# Shaping a nanobody against a methyltransferase-like protein

A site made of helices and loops poses a mixed chemical problem. Nonpolar side chains gain from being covered, nearby charged groups need a partner if they lose their water, and loops give up freedom when held. The target here, a methylated-DNA-protein-cysteine methyltransferase-like protein from Bacteroidota, presents such a site to a nanobody.

Target sequence: MKNAKKAAPHGAAAPGRRSASAPKERLIAVKPSGQKDESLSGLIHDLVRQIPPGRVTSYGAIAAVLSLPNPRMVGRAMRTAGKDVPAQRVVNSAGRLTGEHTQPRKLLLEKEGVTVKGDKVVNFKVVFWDPCKEL

Starting nanobody: QVQLQESGGGLVQAGGSLRLSCAASGSDIRIVGAGWYRQAPGKQRELVAHSPLLGENYYADSVKGRFTISRDNAKNTVYLQMNSLKPEDTAVYYCNALIYDRRRPLRNYWGQGTQVTVSS

A model of the two together, with the target as the first chain:
């Protein structure tokens, strides 16, 4: 579960050893342009928008910085991402594109200068963006 | 621009209590996660307590049962209630928060620190 580091984070992120209740945040299926989504999915989507082009992060790293108990919560949130959310920049901990629509995501990464061989980001450690360190 | 301001530090006798406050300035902000760190002379900064957006608060083993972190989201303020203080709790205490505001990126903010001194 925890891709989180045991060392103290650079910011407000905490070690992810706690057990947590299911989120109670309201889910917003559709919202007007410019309106901030206050749900957990909206928060995750806004974080993903902060990943620089040419960089990638993992579902586990996002879960760690937000102190979520399960990276699958991030994966579920990404299923509702609009096209303005750069979902191609989120991969698994092994650097692989997973789930559906991997080919369009691969093409988007390649346009950003990230080499992908098969479903794997080449030089994953080099292009990795750690939100615990870089937020 | 968001700023964090700590208050409530000072000198207290062992066994006493202090309540630290950390107020985040700004409109339309949301504290996603917040915590208290401390740094004693000659030591590395360490996490004392953390209040995540979701789930249970975290406490360092050295303060469990004595310290309580809490939040007042309406006031954008984070508190650290410190009870049964010991001389080894003497340190500069820093507030840290991951803050999300309207149309601005998530950012990690630090306060300037407040001194807590516990005399024997």

All structures and binding outcomes here are computed predictions, and none comes from an experiment. Residues are numbered sequentially along each chain, without an antibody numbering scheme. Each variant is made from the current lead, the best design so far, and compared with it. Edits are always in the binder, and the residues they touch belong to the target.

## 1. Arg104 to Gly

Arg104, in the binder's third binding loop (CDR3), has no steady partner on the target. With glycine in its place, the modelled interface improves greatly, and this variant becomes the current lead. The pose shifts, Gly104 grazes target Lys36, and binder Pro105 eases off target Gln50. Since glycine adds little contact, the gain may come from backbone freedom or the removal of an unpaired charge.

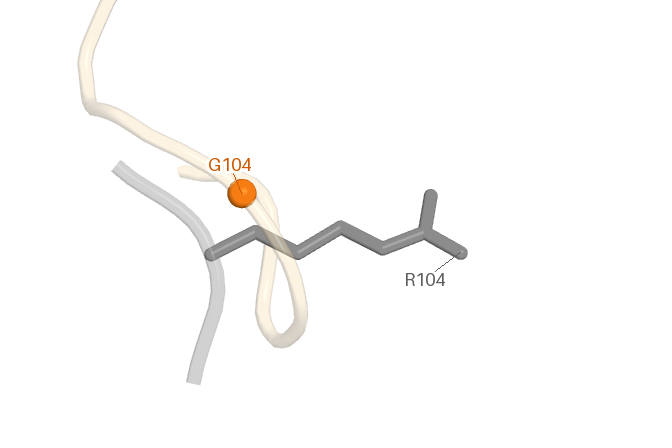
Arg104 to Gly, with no target residue near enough to draw; close-ups show old side chains in gray, new ones in orange and target residues in blue. The close-ups each come from a single predicted structure, whose polar contacts are dashed; some don't hold up in repeat predictions, and the text doesn't count them.

## 2. Tyr100 to Ser

Tyr100 of CDR3 lies against target Lys36, Leu43 and Asp46, and hydrogen-bonds to Asp46. Serine is predicted to be severely damaging, and no reliable pose emerges. It keeps a hydroxyl but is probably too short to reach the aspartate or cover the leucine.

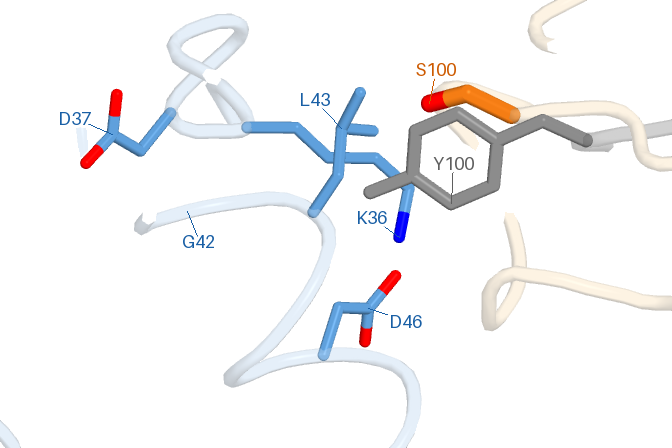
Tyr100 to Ser, beside target Lys36, Leu43 and Asp46.

## 3. Leu54 to Tyr, Glu56 to Asp, Tyr100 to Arg

In CDR2, Leu54 brushes several target residues, including Leu40 and Leu68, while Glu56 just reaches Ser19. Both change along with Tyr100, the partner of target Asp46. Computed binding falls steeply, leaving the binder's placement uncertain. Loss of the Tyr100 ring is a plausible cause, though this variant does not isolate it.

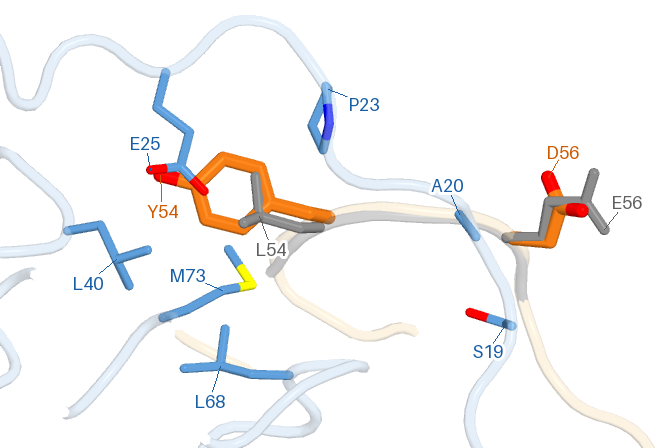
Leu54 to Tyr and Glu56 to Asp, laid onto the earlier pose near target Ser19, Leu40 and Leu68.

## 4. Glu56 to Ser, Tyr58 to Phe, Tyr100 to Phe

Glu56 loses its charge, and two binder tyrosines lose their hydroxyls: Tyr58, which has no steady contact, and Tyr100, which bonds to target Asp46. The variant is expected to be a much weaker binder and has no dependable pose. Phenylalanine cannot donate that hydrogen bond, which suggests a ring alone is insufficient, although the other edits may contribute.

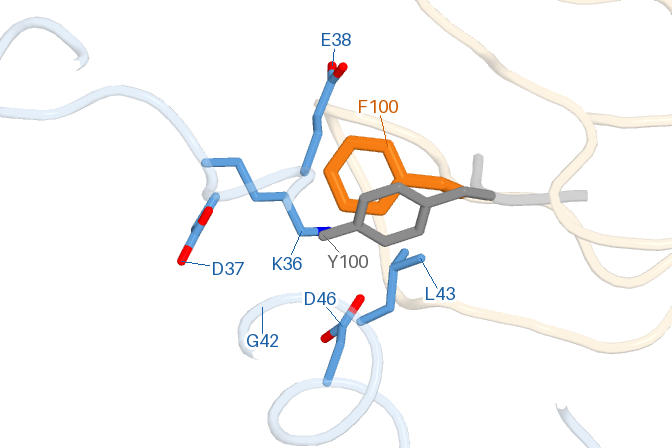
Tyr100 to Phe, with target Lys36, Leu43 and Asp46.

## 5. Arg30 to Asn

Arg30 of CDR1 hydrogen-bonds to the backbone of target Glu38. Its replacement by asparagine is computed to be unfavorable. Asn30 finds no lasting partner, the pose shifts, and binder Asp101 loses its backbone hydrogen bond to target Lys36. The shorter side chain probably cannot span the gap.

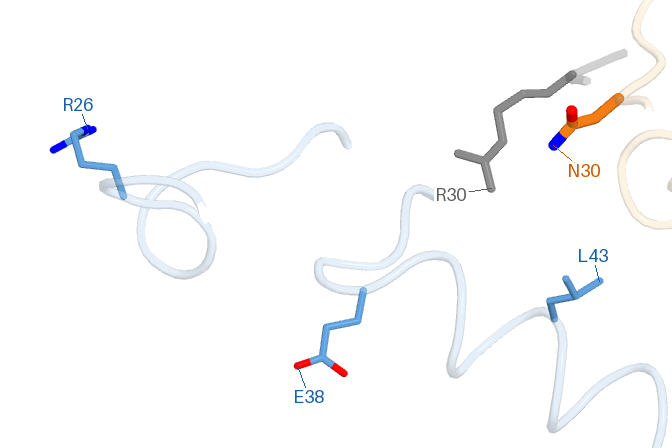
Arg30 to Asn, near target Arg26, Glu38 and Leu43.

## 6. Tyr100 to Pro

Proline replaces the aromatic ring that rests on target Lys36, Leu43 and Asp46. The modelled interface deteriorates sharply, with no trustworthy pose remaining. Proline offers neither tyrosine's reach nor its hydroxyl, and it may also distort the loop.

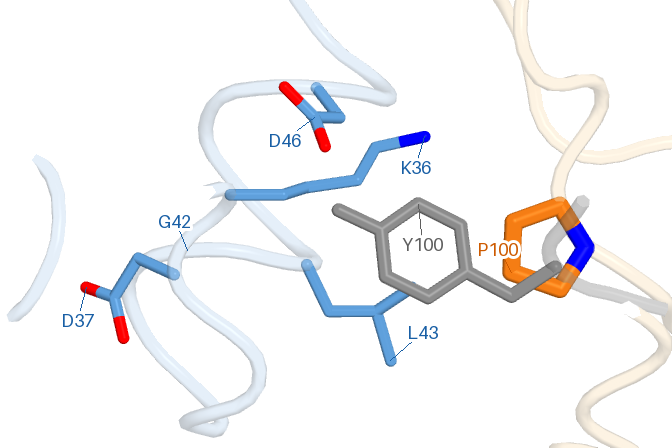
Tyr100 to Pro, laid onto the earlier pose beside target Lys36, Leu43 and Asp46.

## 7. Leu54 to Tyr

Leu54, in loose contact with target Pro23, Glu25, Leu40, Ser67, Leu68 and Met73, now changes alone. Tyrosine is predicted to be tolerated, with essentially no change, and the current lead stays. In a shifted pose, Tyr54 settles against target Leu40, perhaps trading scattered light contacts for a firmer one of similar worth.

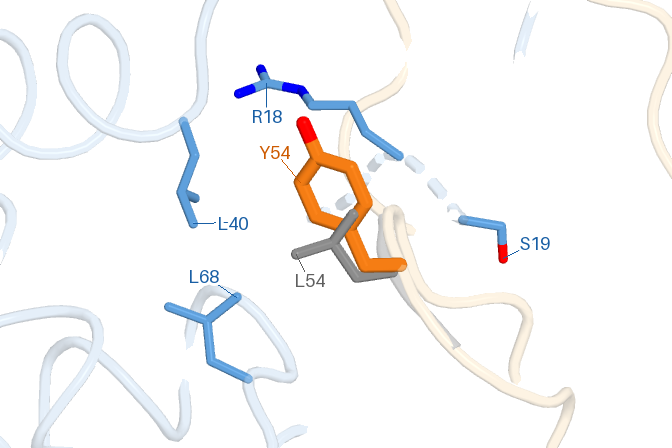
Leu54 to Tyr, with the old binder laid onto the new pose near target Leu40 and Leu68.

## 8. Leu54 to Tyr, Arg103 to Gly, Pro105 to Ile

The same edit to the loosely engaged Leu54 joins two in CDR3, where Arg103 skims target Lys36 and Pro105 skims Gln50. Computed binding goes up markedly, and all three edits pass into the current lead.

Tyr54 now rests on target Leu68, Ile105 meets Pro32, and Gly103 runs lightly along the target loop from Pro32 to Lys36. As the pose shifts, binder Asp28 forms a salt bridge with target Lys36 but also nears the like charge of Glu38. Binder Leu98 moves from target Val65 to Leu135, while binder Val32 and Asp101 lose their contacts with Leu43 and Lys36, respectively. Since Tyr54 alone is neutral, the CDR3 edits probably matter, singly or in combination.

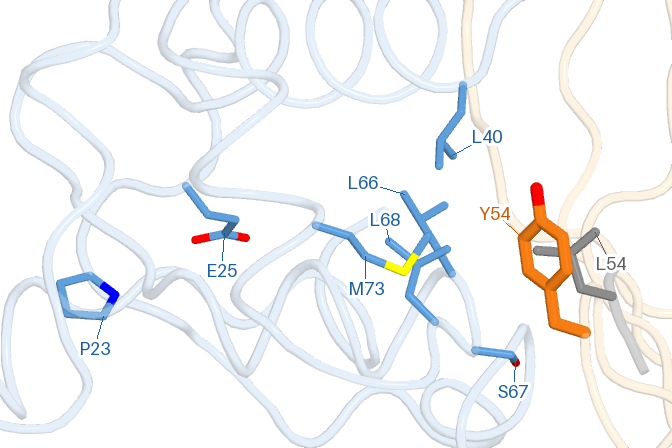
Leu54 to Tyr, among target Leu40, Leu66, Leu68 and Met73.

## 9. Leu106 to Thr

Leu106 of CDR3 nestles among target Leu43, Asp46, Leu47 and Leu135, and its backbone hydrogen-bonds to Gln50. Threonine is computed to be highly unfavorable, and the binder cannot be placed with confidence. A shorter, partly polar side chain presumably covers this leucine-rich patch poorly.

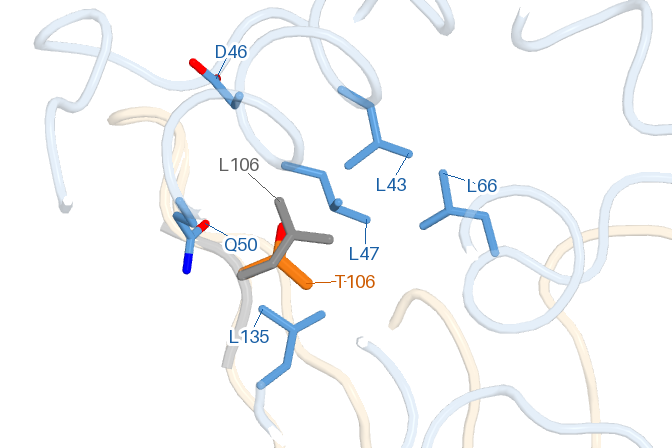
Leu106 to Thr, laid onto the earlier pose among target Leu43, Leu47 and Leu135.

## 10. Ile29 to Thr, Tyr54 to Phe, Tyr100 to Lys

Before these edits, Ile29 grazes target Lys36 and Tyr54 covers Leu68. Tyr100 has its earlier contacts plus a hydrogen bond to the backbone of target Asp37. The variant is expected to be a weaker binder. In a different pose, Lys100 forms salt bridges with target Glu38 and Asp46, Phe54 lies on Ser39 and Leu40, and Thr29 has no steady contact. Charge pairing may only partly replace Tyr100, but the three effects cannot be separated.

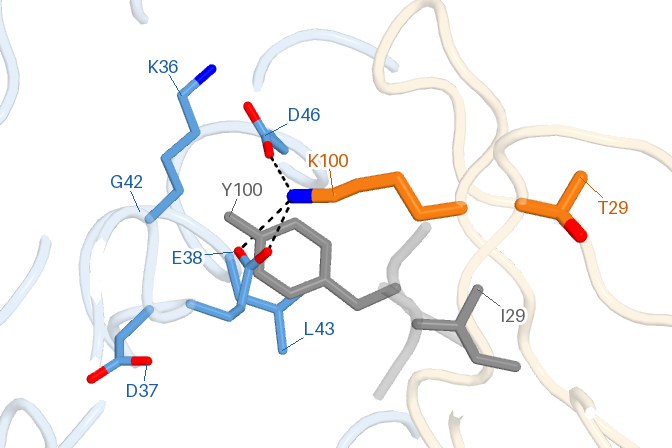
Tyr100 to Lys and Ile29 to Thr, with target Lys36, Glu38 and Asp46.

## 11. Ile29 to Glu, Gly103 to Gln, Asn108 to Val

Ile29 and Gly103 both lightly touch the target loop at Lys36, and Asn108 of CDR3 sits against Ala12. Together, the edits are predicted to be very damaging. No reliable pose is available to explain why. Glutamine might crowd the target loop, or glutamate might be repelled by its acidic residues.

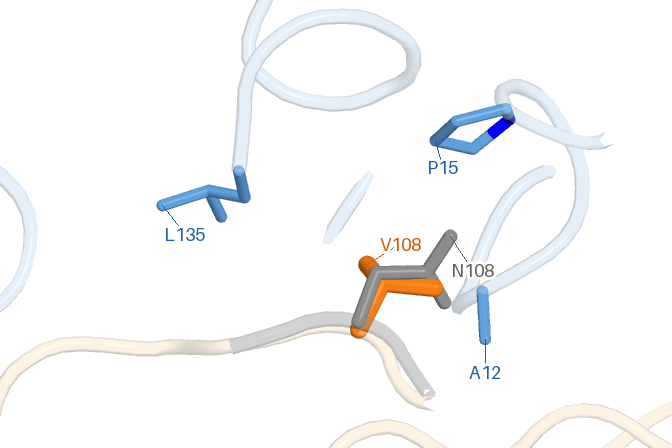
Asn108 to Val, laid onto the earlier pose near target Ala12, Pro15 and Leu135.

## 12. Gly103 to Asn, Gly104 to Ser, Leu106 to Lys

Both glycines pass close to target Gln35 and Lys36, while Leu106 occupies the leucine patch. Computed binding drops a long way, and no pose is convincing. Burying a lysine among leucines would be costly, though the loss of the glycines may add to the penalty.

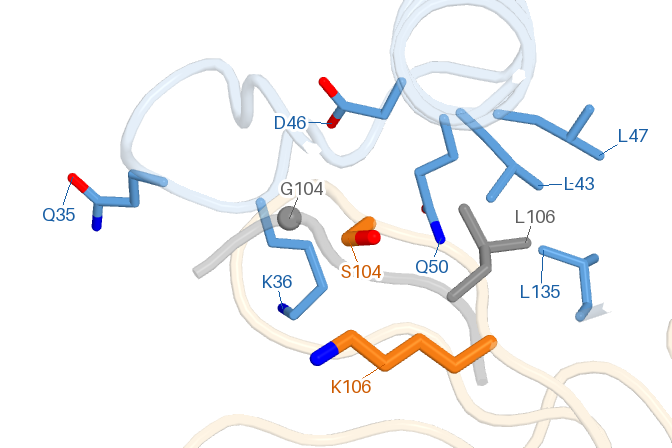
Leu106 to Lys and Gly104 to Ser, laid onto the earlier pose by target Lys36, Leu43, Leu47 and Leu135.

## 13. Tyr54 to Asn

A small amide replaces the CDR2 ring that covers target Leu68. The modelled interface deteriorates severely. The binder adopts another pose, in which Asn54 has no steady partner. Given that leucine and tyrosine fare alike earlier, this position seems to need nonpolar bulk.

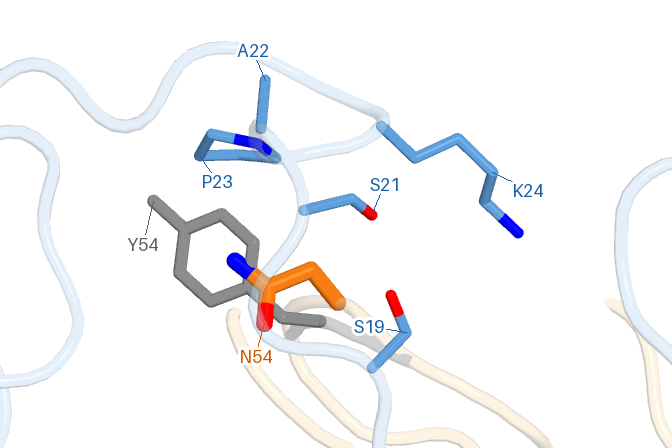
Tyr54 to Asn, with the old binder laid onto the new pose near target Ser19, Pro23 and Lys24.

## 14. Gly103 to Asp

Gly103 lies alongside the target loop from Pro32 to Lys36. With aspartate here, the nanobody is expected to be a far weaker binder. The pose changes, and Asp103 makes no lasting contact. A charged side chain may obstruct the close approach or backbone turn that glycine allows.

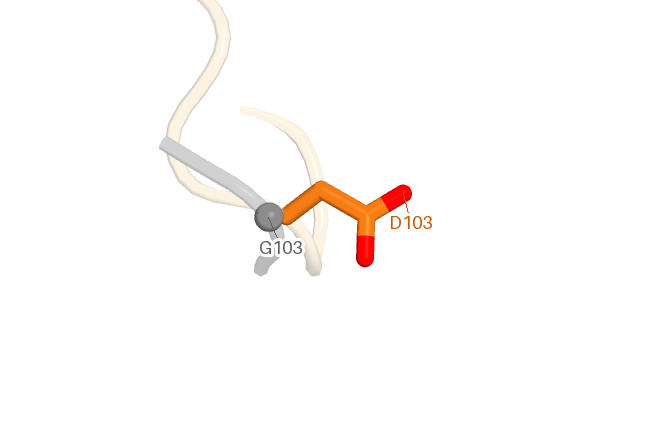
Gly103 to Asp, with the old binder laid onto the new pose and no target residue near enough to draw.

## 15. Arg102 to Val

Arg102 of CDR3 shares a backbone-to-backbone hydrogen bond with target Lys36. With valine, computed binding goes down. That bond survives a shift in pose, and binder Asp28, Arg30 and Val32 gain contacts, while Leu106 leaves target Asp46. These changes do not clearly explain the decline.

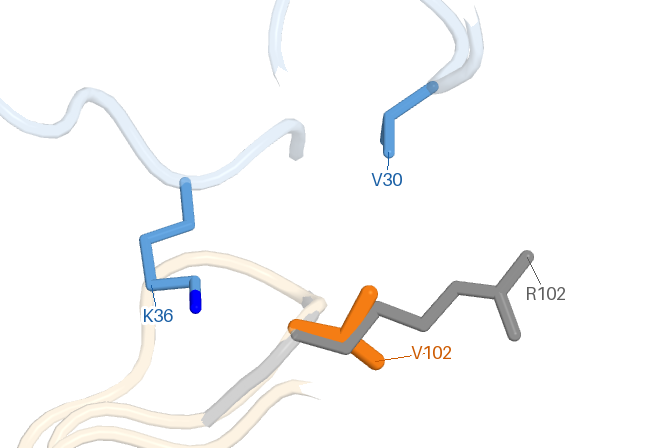
Arg102 to Val, with the old binder laid onto the new pose beside target Val30 and Lys36.

## 16. Gly104 to Gln

Gly104 makes glancing contact with target Gln35, Lys36, Asp46 and Gln50. Glutamine is computed to be strongly unfavorable. It only brushes Gln50, and the shifted pose breaks the links from binder Asp28 to target Lys36 and from Tyr100 to target Asp37. New contacts from binder Val32 and His50 apparently do not compensate. Glycine outperforms both arginine and neutral glutamine, suggesting that small size or flexibility matters more than charge.

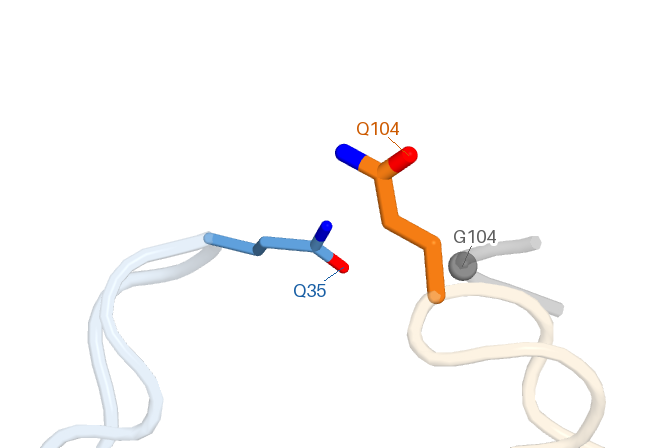
Gly104 to Gln, with the old binder laid onto the new pose near target Gln35.

## 17. Ile105 to Trp

Ile105 of CDR3 leans on target Pro32. Tryptophan is predicted to be damaging. It keeps that contact and adds target Gln50, while binder Arg30 regains its bond to the Glu38 backbone. The contacts leave the loss unexplained, though fitting so large a ring may strain the loop.

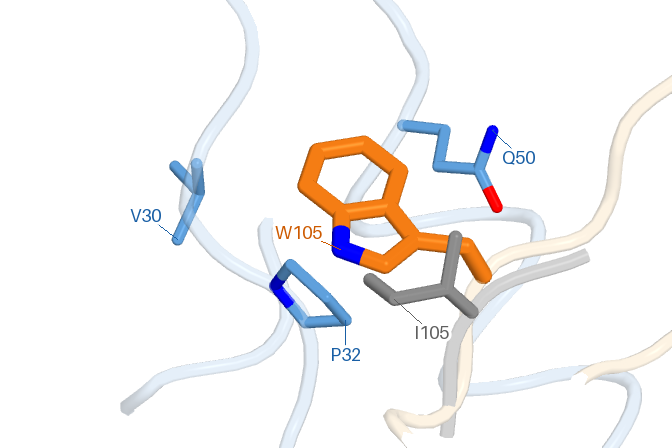
Ile105 to Trp, with target Val30, Pro32 and Gln50.

## 18. Asn108 to Phe

The polar Asn108 rests against target Ala12. Phenylalanine is predicted to be advantageous, and the edit is kept. Its ring reaches target Gly11, Val65, Cys132 and Leu135. Binder Asp28 and Arg30 gain hydrogen bonds to target Lys36 and Glu38, respectively, and Val32 returns to target Leu43. Covering more nonpolar surface is the likely benefit.

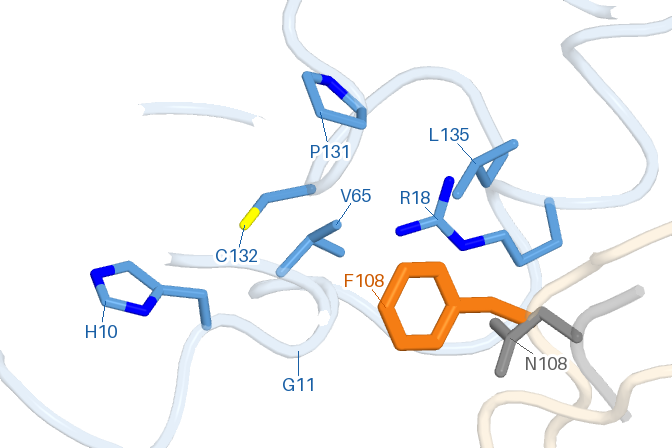
Asn108 to Phe, among target Gly11, Val65, Cys132 and Leu135.

## What the target wants from a binder

Variant 18 is the best design overall and is expected to be a much stronger binder than the start. It carries Leu54 to Tyr, Arg103 to Gly, Arg104 to Gly, Pro105 to Ile and Asn108 to Phe, and its interface is modelled with confidence.

Final nanobody: QVQLQESGGGLVQAGGSLRLSCAASGSDIRIVGAGWYRQAPGKQRELVAHSPLYGENYYADSVKGRFTISRDNAKNTVYLQMNSLKPEDTAVYYCNALIYDRGGILRFYWGQGTQVTVSS

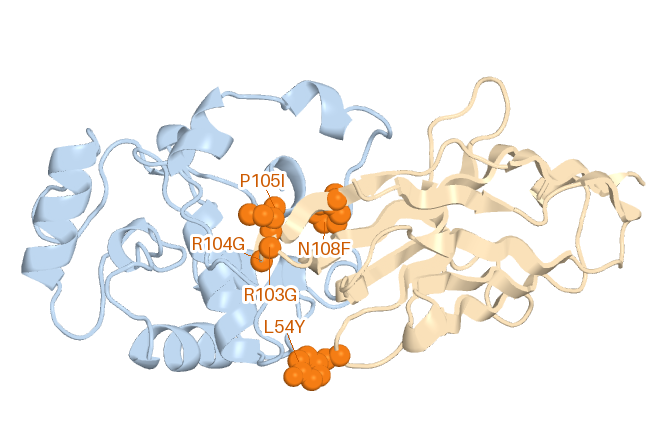
The final complex, with the target pale blue, the binder pale orange and side chains that differ from the start as orange spheres.

The predictions favor an interface carried mainly by CDR3. Binder position 100 suits tyrosine, whose ring covers target Leu43 while its hydroxyl can pair with Asp46. Leucine at 106 and phenylalanine at 108 cover adjoining nonpolar patches that meet at target Leu135. Between these anchors, glycine is preferred at 103 and 104, and isoleucine over tryptophan at 105. Support comes from a bulky, largely nonpolar residue at binder position 54 and from arginine at 30 and 102.

The predictions disfavor replacing Tyr100, putting small polar residues at 54 or 106, and adding side chains to the glycine pair. They also caution against valuing added contacts for their own sake, since a variant can gain new ones and still be computed to bind more weakly.